# Designing a nanobody against a Brix domain-containing protein

The target is a Brix domain-containing protein from the TACK group.

Target sequence: MTILITTSRRTNQRTRRLAKELSWVIPFSIKINRGHMSLDDLRRLMYVKGFSKLIIITSRRGNPCTINFLYPSLKKFEYFLTLEIVGLKLQVDSKTHTILNEIQLRYIGGDKRIFEKLKTFIGEYLYDPLRKNGIKGYLSIREGEGHTILQFEDMDGEPIYPLLKVVLMRNELWC

Starting nanobody, numbered sequentially along the chain: QVQLVESGGGLVQPGRSLRLSCAASGYSISRFNMAWYRQAPGKQRELVASINVLGKAEYADSVKGRFTISRDNGKNTVYLQMNSLKPEDTAVYYCNVLFGKYWGQGTQVTVSS

Computed backbone of the complex, before any changes:
Amino acid sequence: MTILITTSRRTNQRTRRLAKELSWVIPFSIKINRGHMSLDDLRRLMYVKGFSKLIIITSRRGNPCTINFLYPSLKKFEYFLTLEIVGLKLQVDSKTHTILNEIQLRYIGGDKRIFEKLKTFIGEYLYDPLRKNGIKGYLSIREGEGHTILQFEDMDGEPIYPLLKVVLMRNELWC
Amino acid sequence: QVQLVESGGGLVQPGRSLRLSCAASGYSISRFNMAWYRQAPGKQRELVASINVLGKAEYADSVKGRFTISRDNGKNTVYLQMNSLKPEDTAVYYCNVLFGKYWGQGTQVTVSS
């Protein structure tokens, strides 16, 4: 168990739902509720529980705003990748319910920098045989119109949600 | 299948040097911040040094200037160069993913005259 997924402290139901759905489609990840926890509280929790990586989803005006990929260090977090969310479709929007226990990361198009950082953070190939009711799929990085698309897919190439339309941001900007 | 194998420990006199190695298997260290910890008898395990995925290192105050952590992602190996060893450095040394919960057997370092 390697990746913790949560939200900013000020959040909303749609942002929490995105965090939950990401935990279904990224093997070796688990979602927790942020509650009142400061970043220092989160880092301490991660040390105690043995999480080595953190994803935080922020919100603005009731919608998910950024997705941040962080590594803990001795005293703080290191922001490794920050993406602005410019479009989103969830499993709840498509009335589906899918869990992935095996993913292959693929570059098809879009911002190569995003692909290379995701390859480092998530991995190019993941398989968690202990994740119940999961299927095999892809995380495909694709070119969109003025953005990059992060698209989960089954083995037949059919969409699995969430789907994220993202733009690379300079880190340290919070919504 | 995740394994961490520490080596390079031994008995040395104060002021001498040792180089520890940590070979990882079952995953690629390139995706993780890596660290060395140590545990002396009757004490809690403590973080000694860490190195991030970009190769930047951090050190505990007690070893700063004397120890150097490094990584070789191609060999899936982390190193700790320990110079100017003191009796207070006597401990079992462990490598791990930073904040990881999988532990190897460690390697004993004893600094004694």
């Amino acid at each position: 168990m390697t990746i913790l997924i949560t939200t900013s402290r000020r959040t909303n139901q749609r942002t929490r739902r995105l965090a939950k759905e990401l935990s279904w489609v990224i093997p070796f990840s688990i979602k927790i509720n942020r509650g009142h926890m400061s970043l220092d509280d989160l880092r301490r929790l991660m040390y105690v529980k043995g999480f080595s990586k953190l994803i935080i989803i922020t919100s603005r005006r009731g919608n998910p705003c950024t997705i941040n990929f962080l590594y803990p260090s001795l005293k703080k977090f290191e922001y490794f990748l920050t993406l602005e969310i410019v479009g989103l479709k969830l499993q709840v929007d498509s009335k589906t319910h899918t869990i992935l226990n095996e993913i292959q990361l693929r570059y098809i198009g879009g911002d190569k920098r995003i692909f290379e950082k995701l390859k480092t953070f998530i991995g190019e190939y993941l398989y968690d045989p202990l994740r119940k009711n999961g299927i095999k799929g892809y995380l495909s990085i694709r070119e969109g119109e003025g953005h990059t698309i992060l698209q989960f897919e089954d083995m037949d190439g059919e969409p699995i949600y969430p789907l994220l339309k993202v733009v690379l941001m300079r880190n340290e900007l919070w919504c | 299948q995740v394994q961490l194998v520490e080596s390079g420990g031994g008995l040395v006199q104060p002021g001498r040097s040792l180089r520890l190695s940590c070979a990882a298997s079952g995953y690629s260290i390139s995706r993780f911040n890596m660290a060395w910890y140590r545990q002396a008898p009757g004490k809690q395990r403590e973080l000694v040094a860490s190195i991030n995925v970009l190769g930047k290192a951090e050190y505990a105050d007690s070893v700063k200037g004397r120890f150097t952590i490094s990584r070789d992602n191609g060999k899936n190996t982390v190193y700790l160069q320990m110079n100017s060893l003191k009796p207070e450095d006597t401990a079992v040394y462990y490598c791990n993913v930073l904040f990881g919960k999988y532990w190897g057997q460690g390697t004993q370092v004893t600094v004694s005259s």

Every structure and every effect on binding described here comes from computation rather than experiment.

## 1. Asn33Gly

The binder's Asn33, in CDR1, rests against target Tyr71 and hydrogen-bonds to Glu78 and the backbone of Pro72. Asn33Gly is expected to lower affinity for the target. Glycine only grazes Tyr71 and has no side chain to form hydrogen bonds, which probably explains the loss. Asn33 stays.

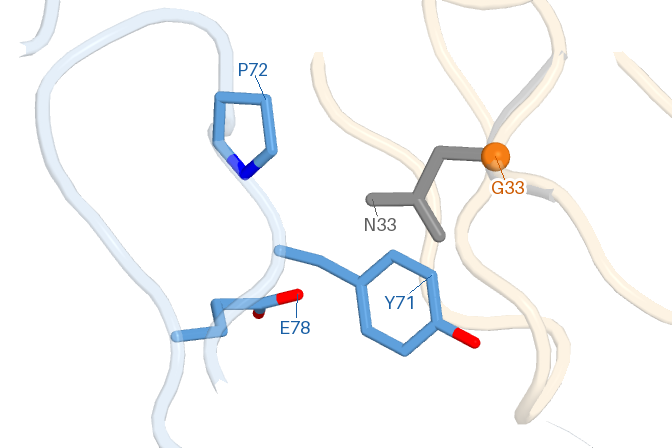
Asn33Gly beside target Tyr71, Pro72 and Glu78, with the old side chain in gray, the new residue in orange and target residues in blue. Throughout, dashed lines are the polar contacts of just the one model drawn; only those that persist from model to model count as bonds in the text.

## 2. Leu98Ile

Leu98, in the binder's CDR3, lies against target Ser73. Following Leu98Ile, predicted binding is enhanced. Isoleucine touches Pro72 as well as Ser73, and binder Glu58 gains a hydrogen bond to Ser73, although it also comes near the like charge of target Glu78. Branching closer to the backbone may suit this stretch of loop. This mutant becomes the best design so far.

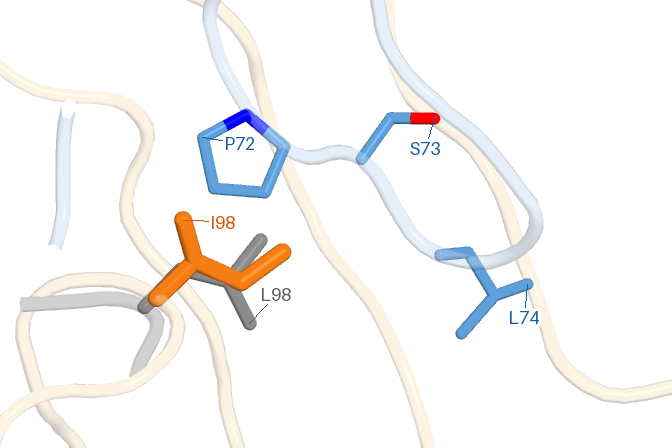
Leu98Ile with target Pro72, Ser73 and Leu74.

## 3. Ser28Thr, Arg31Gly and Lys101Leu

In the binder's CDR1, Ser28 has no lasting contact, while Arg31 forms backbone hydrogen bonds to target Lys53 and Tyr71. Arg31 also lies against Thr120 and Gly123, bonds to the Ile122 backbone and brings its positive charge near Lys53. Lys101, in CDR3, touches target Gly50.

Once these changes are introduced, the modelled interaction strengthens. Gly31 keeps only the backbone bonds, Leu101 touches Lys49 and Gly50, and Thr28 makes no steady contact. Removing positive charges near the target's lysines may help, but no change can be credited alone. All three are carried forward.

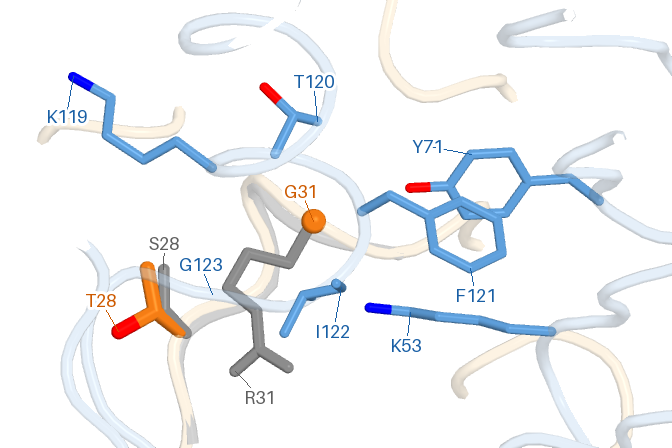
Arg31Gly and Ser28Thr with target Lys53, Tyr71 and Lys119 through Gly123.

## 4. Ser30Asn, Val53Ala and Phe99Leu

The binder's Ser30, in CDR1, brushes target Thr120. Val53, in CDR2, sits against Tyr71, Phe80 and Thr120, and Phe99, in CDR3, meets Arg43, Met46, Tyr47 and Pro72. The predicted result of changing all three is severe impairment. The mutant cannot be placed reliably on the target, so its contacts are unknown. Shrinking two hydrophobic side chains at once is a plausible cause, and the changes are dropped.

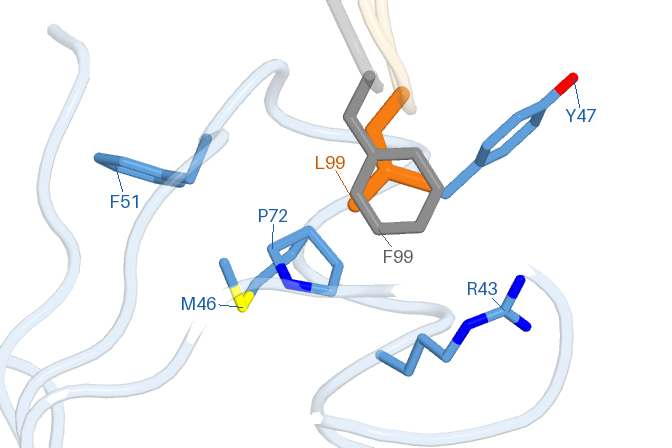
Phe99Leu with target Arg43, Met46, Tyr47, Phe51 and Pro72.

## 5. Asn52Thr

Asn52, in the binder's CDR2, rests against target Glu78. Asn52Thr is expected to raise affinity. Threonine makes only faint contact with Glu78. Binder Asn33 also loses its bond to the Pro72 backbone, and binder Glu58 loses its hold on Leu74. These contacts do not explain the gain, but the mutant becomes the best design so far.

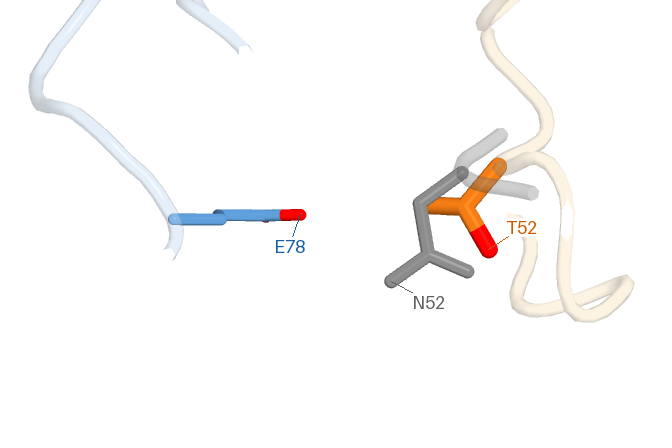
Asn52Thr beside target Glu78.

## 6. Gly31Gln

The binder's Gly31 hydrogen-bonds through its backbone to target Lys53 and Tyr71. Following Gly31Gln, predicted binding is greatly reduced. Glutamine reaches Thr120 and keeps the bond to Tyr71, but not that to Lys53. Binder Asn33 and Glu58 regain contact with Pro72 and Leu74, while binder Val53, Leu54 and Val97 part from Thr120, Phe80 and Met1, respectively. A side chain here may disturb how the loop sits. Gly31 stays.

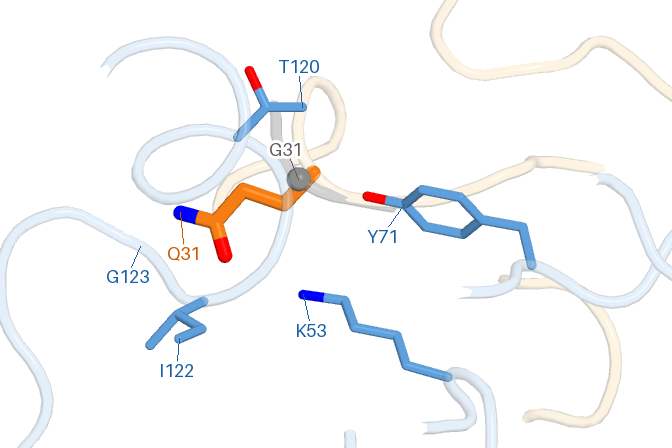
Gly31Gln with target Lys53, Tyr71, Thr120, Ile122 and Gly123.

## 7. Gly31Leu

The same binder glycine, with its backbone bonds to target Lys53 and Tyr71, is now changed to a hydrophobic residue. Once Gly31Leu is introduced, the modelled interaction weakens sharply. Leucine preserves the bonds and adds contact with Thr120 and Gly123, so a broken hydrogen bond cannot be the general explanation at this position. Glycine's small size or backbone freedom may be what matters, and it is retained.

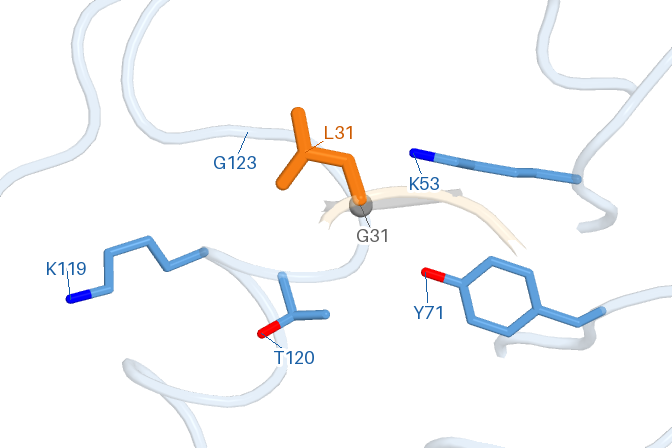
Gly31Leu with target Lys53, Tyr71, Lys119, Thr120 and Gly123.

## 8. Val97Ile

Val97, in the binder's CDR3, touches target Met1. Val97Ile has essentially no net effect on predicted binding. Isoleucine also touches Met1, while binder Tyr27 loses its contact there, so the extra carbon may merely trade one contact for another. Val97 stays.

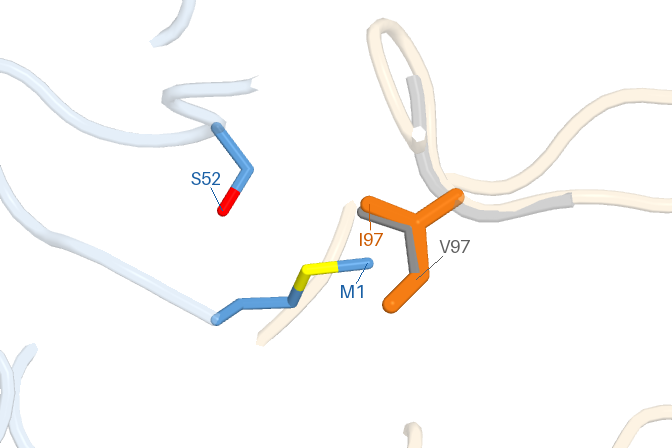
Val97Ile with target Met1 and Ser52.

## 9. Gly31Leu, Leu101Tyr and Tyr102Met

Binder Gly31 bonds to target Lys53 and Tyr71, Leu101 lies against Lys49 and Gly50, and neighboring Tyr102 has no steady contact. Together, the changes are expected to lower affinity substantially. Leu31 again keeps the backbone bonds and reaches Thr120 and Gly123. Tyr101 only skims Gly50, Met102 makes no lasting contact, and binder Phe32 parts from target Ser52. Since Gly31Leu alone gives a large loss, little can be concluded about the other two changes. None is kept.

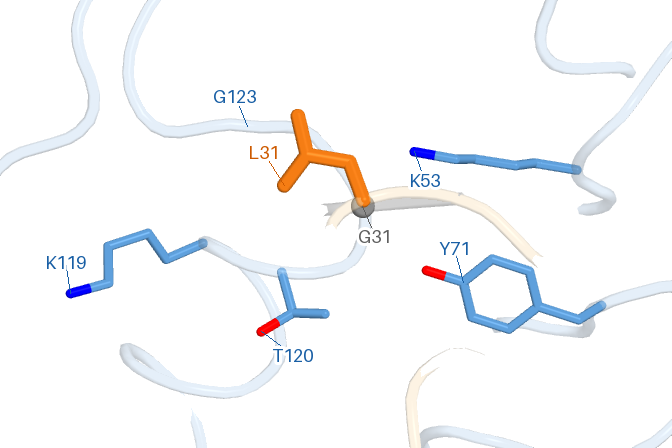
Gly31Leu in the combined mutant, with target Lys53, Tyr71, Lys119, Thr120 and Gly123.

## 10. Ile98Leu

In the best design so far, binder Ile98 only lightly touches target Ser52 and Pro72. Following Ile98Leu, which restores the original residue, predicted binding is reduced. Leucine grazes the same residues and Ser73, so the contacts reveal little. The result agrees with mutant 2, and isoleucine may act by shaping CDR3. Ile98 stays.

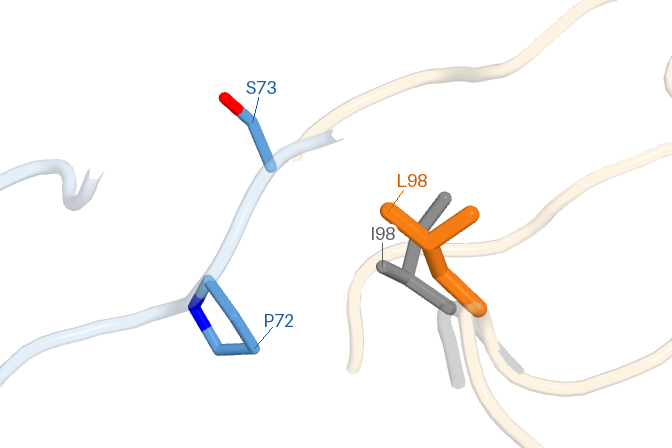
Ile98Leu with target Pro72 and Ser73.

## 11. Phe99Trp

The binder's Phe99 nestles among target Arg43, Met46, Tyr47, Pro72 and Ser73. Once Phe99Trp is introduced, the modelled interaction becomes much weaker. Tryptophan keeps Tyr47 and Pro72 and reaches Phe51, but loses Arg43, Met46 and Ser73. The larger ring probably cannot settle where phenylalanine does, between the target's helix and loop. Phe99 stays.

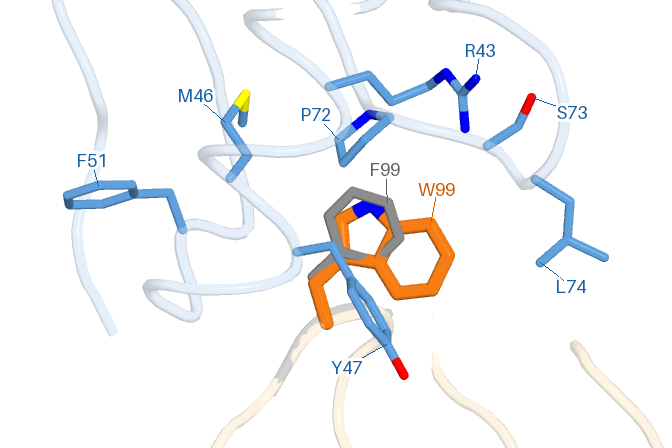
Phe99Trp with target Arg43, Met46, Tyr47, Phe51, Pro72, Ser73 and Leu74.

## 12. Val53Trp, Val97Trp and Phe99Trp

Binder Val53 touches target Tyr71, Phe80 and Thr120, Val97 touches Met1, and Phe99 sits between the Arg43–Tyr47 helix and the Pro72 loop. With tryptophan at all three positions, predicted binding is heavily impaired, and no dependable bound structure emerges. Crowding is a likely cause, but Phe99Trp is damaging by itself, so the valine changes cannot be judged separately. The mutant is set aside.

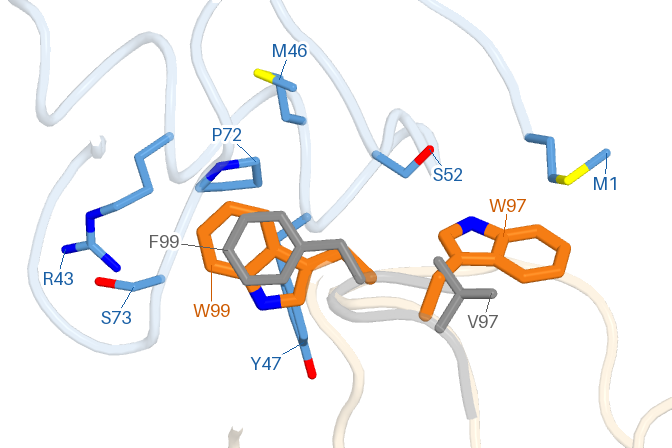
Phe99Trp and Val97Trp with target Met1, Arg43, Met46, Tyr47, Ser52, Pro72 and Ser73.

## 13. Gly31Ile, Phe32Trp and Leu54Tyr

In the binder's CDR1, Gly31 bonds to target Lys53 and Tyr71, and Phe32 lies against Met1, Ser52 and Lys53. Leu54, in CDR2, meets target Phe80. These changes are expected to lower affinity greatly. All three positions keep their partners, Ile31 adds Thr120, and binder Glu58 gains a hydrogen bond to Ser73, so the contacts do not account for the loss. Earlier mutants make the replacement of Gly31 a suspect, though it is not isolated here. None is kept.

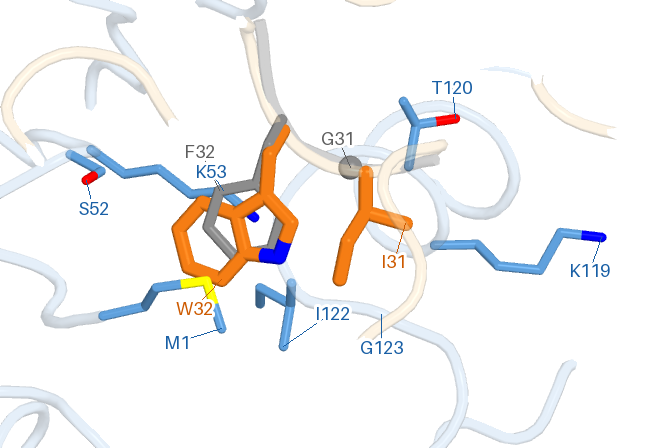
Gly31Ile and Phe32Trp with target Met1, Ser52, Lys53, Lys119, Thr120, Ile122 and Gly123.

## 14. Leu54Ile

The binder's Leu54 rests on the ring of target Phe80. Following Leu54Ile, predicted binding is reduced. Isoleucine makes only glancing contact with Phe80. The two residues are equal in size, but leucine branches farther from the backbone, which probably helps it reach the ring. Leu54 stays.

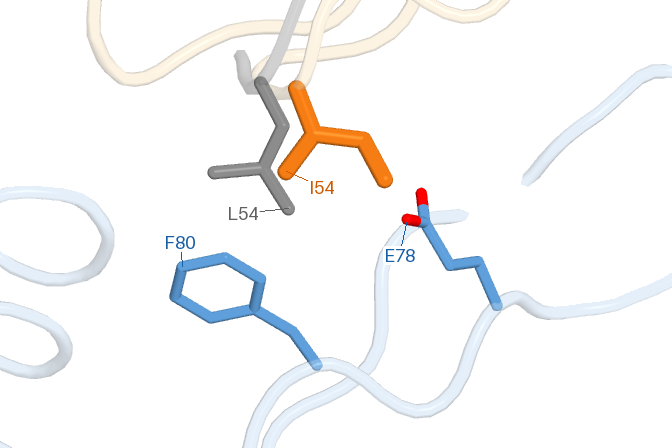
Leu54Ile with target Glu78 and Phe80.

## 15. Asn33His, Phe99Gly and Leu101Pro

Binder Asn33 lies against target Tyr71, Phe99 against Arg43, Met46, Tyr47, Pro72 and Ser73, and Leu101 against Lys49 and Gly50. Once these changes are introduced, the modelled interaction weakens markedly. His33 still meets Tyr71, but Pro101 only brushes Met1 and Gly50. Gly99 forms just a backbone hydrogen bond with Phe51, while binder Ile98 now reaches Tyr47. Losing the aromatic ring probably contributes, though the effects cannot be separated. The changes are dropped.

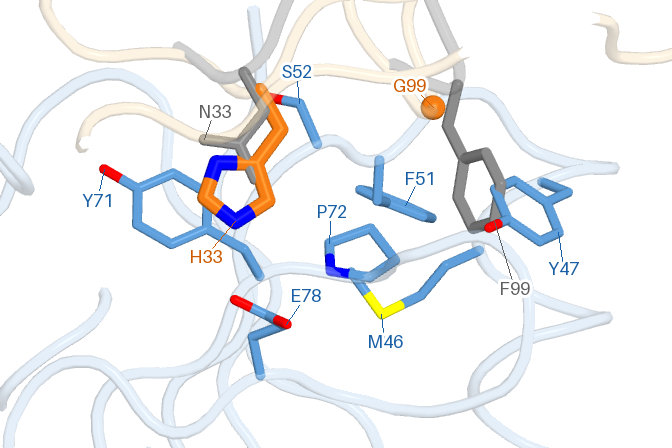
Phe99Gly and Asn33His with target Met46, Tyr47, Phe51, Ser52, Tyr71, Pro72 and Glu78.

## 16. Asn33Arg

The binder's Asn33 rests against target Tyr71. The predicted consequence of Asn33Arg is a large impairment of binding. Arginine forms a salt bridge with Glu78 and touches Ser73, but leaves Tyr71. Binder Ile98 gains contact with Ser52, while binder Leu54 loses Phe80. The salt bridge apparently cannot repay the lost aromatic contacts, and as with glycine, poorer contact with Tyr71 accompanies the decline. Asn33 stays.

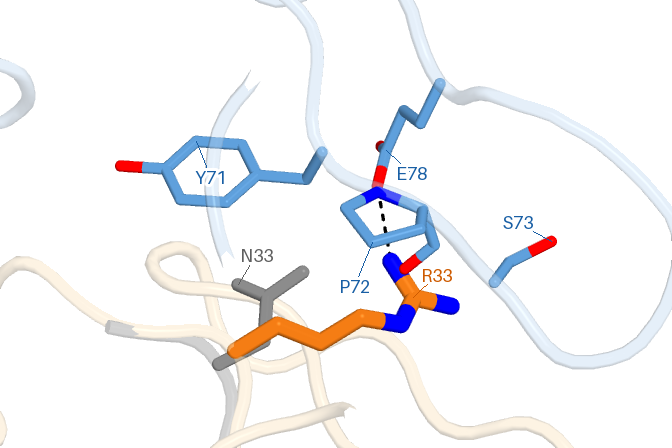
Asn33Arg with target Tyr71, Pro72, Ser73 and Glu78.

## The resulting design

The best design overall is mutant 5, which carries Ser28Thr, Arg31Gly, Asn52Thr, Leu98Ile and Lys101Leu. It is predicted to bind far better than the starting nanobody, and its interface is modelled with confidence.

Final sequence: QVQLVESGGGLVQPGRSLRLSCAASGYTISGFNMAWYRQAPGKQRELVASITVLGKAEYADSVKGRFTISRDNGKNTVYLQMNSLKPEDTAVYYCNVIFGLYWGQGTQVTVSS

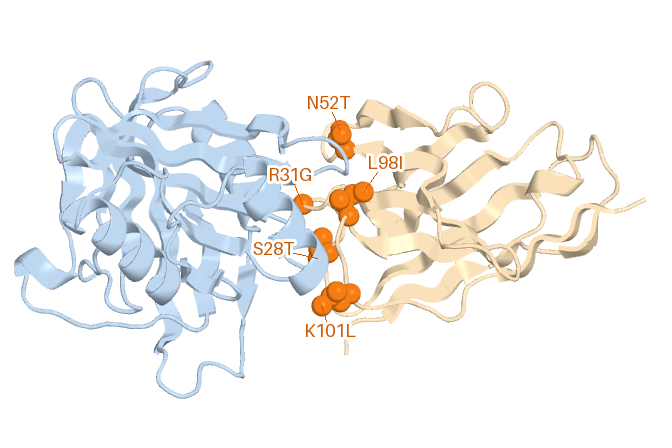
The whole final complex, with the target in pale blue, the binder in pale orange and side chains that differ from the start as orange spheres.

## What the target wants from a binder

The predictions favor closely fitted, largely hydrophobic contacts. Binder position 99 suits phenylalanine, set among target Arg43, Met46, Tyr47, Pro72 and Ser73. Around target Tyr71 and Phe80, the favored arrangement is a compact asparagine at binder position 33, valine at 53 and leucine at 54, although valine is tested only in combined mutants. Position 31 does best as glycine, presenting its backbone to target Lys53 and Tyr71.

Isoleucine at binder position 98 and threonine at 52 are favored despite their faint contacts. Binder Tyr27, Phe32 and Val97 cover target Met1, with isoleucine tolerated at 97. Binder Leu101 lies against Lys49 and Gly50, and framework Leu47 against Leu74, though neither is tested alone.

The predictions argue against adding a side chain at position 31, enlarging or removing the ring at 99, and giving up contact with Tyr71 or Phe80, even in exchange for a salt bridge. On this surface, extra contacts alone are a poor guide to predicted affinity.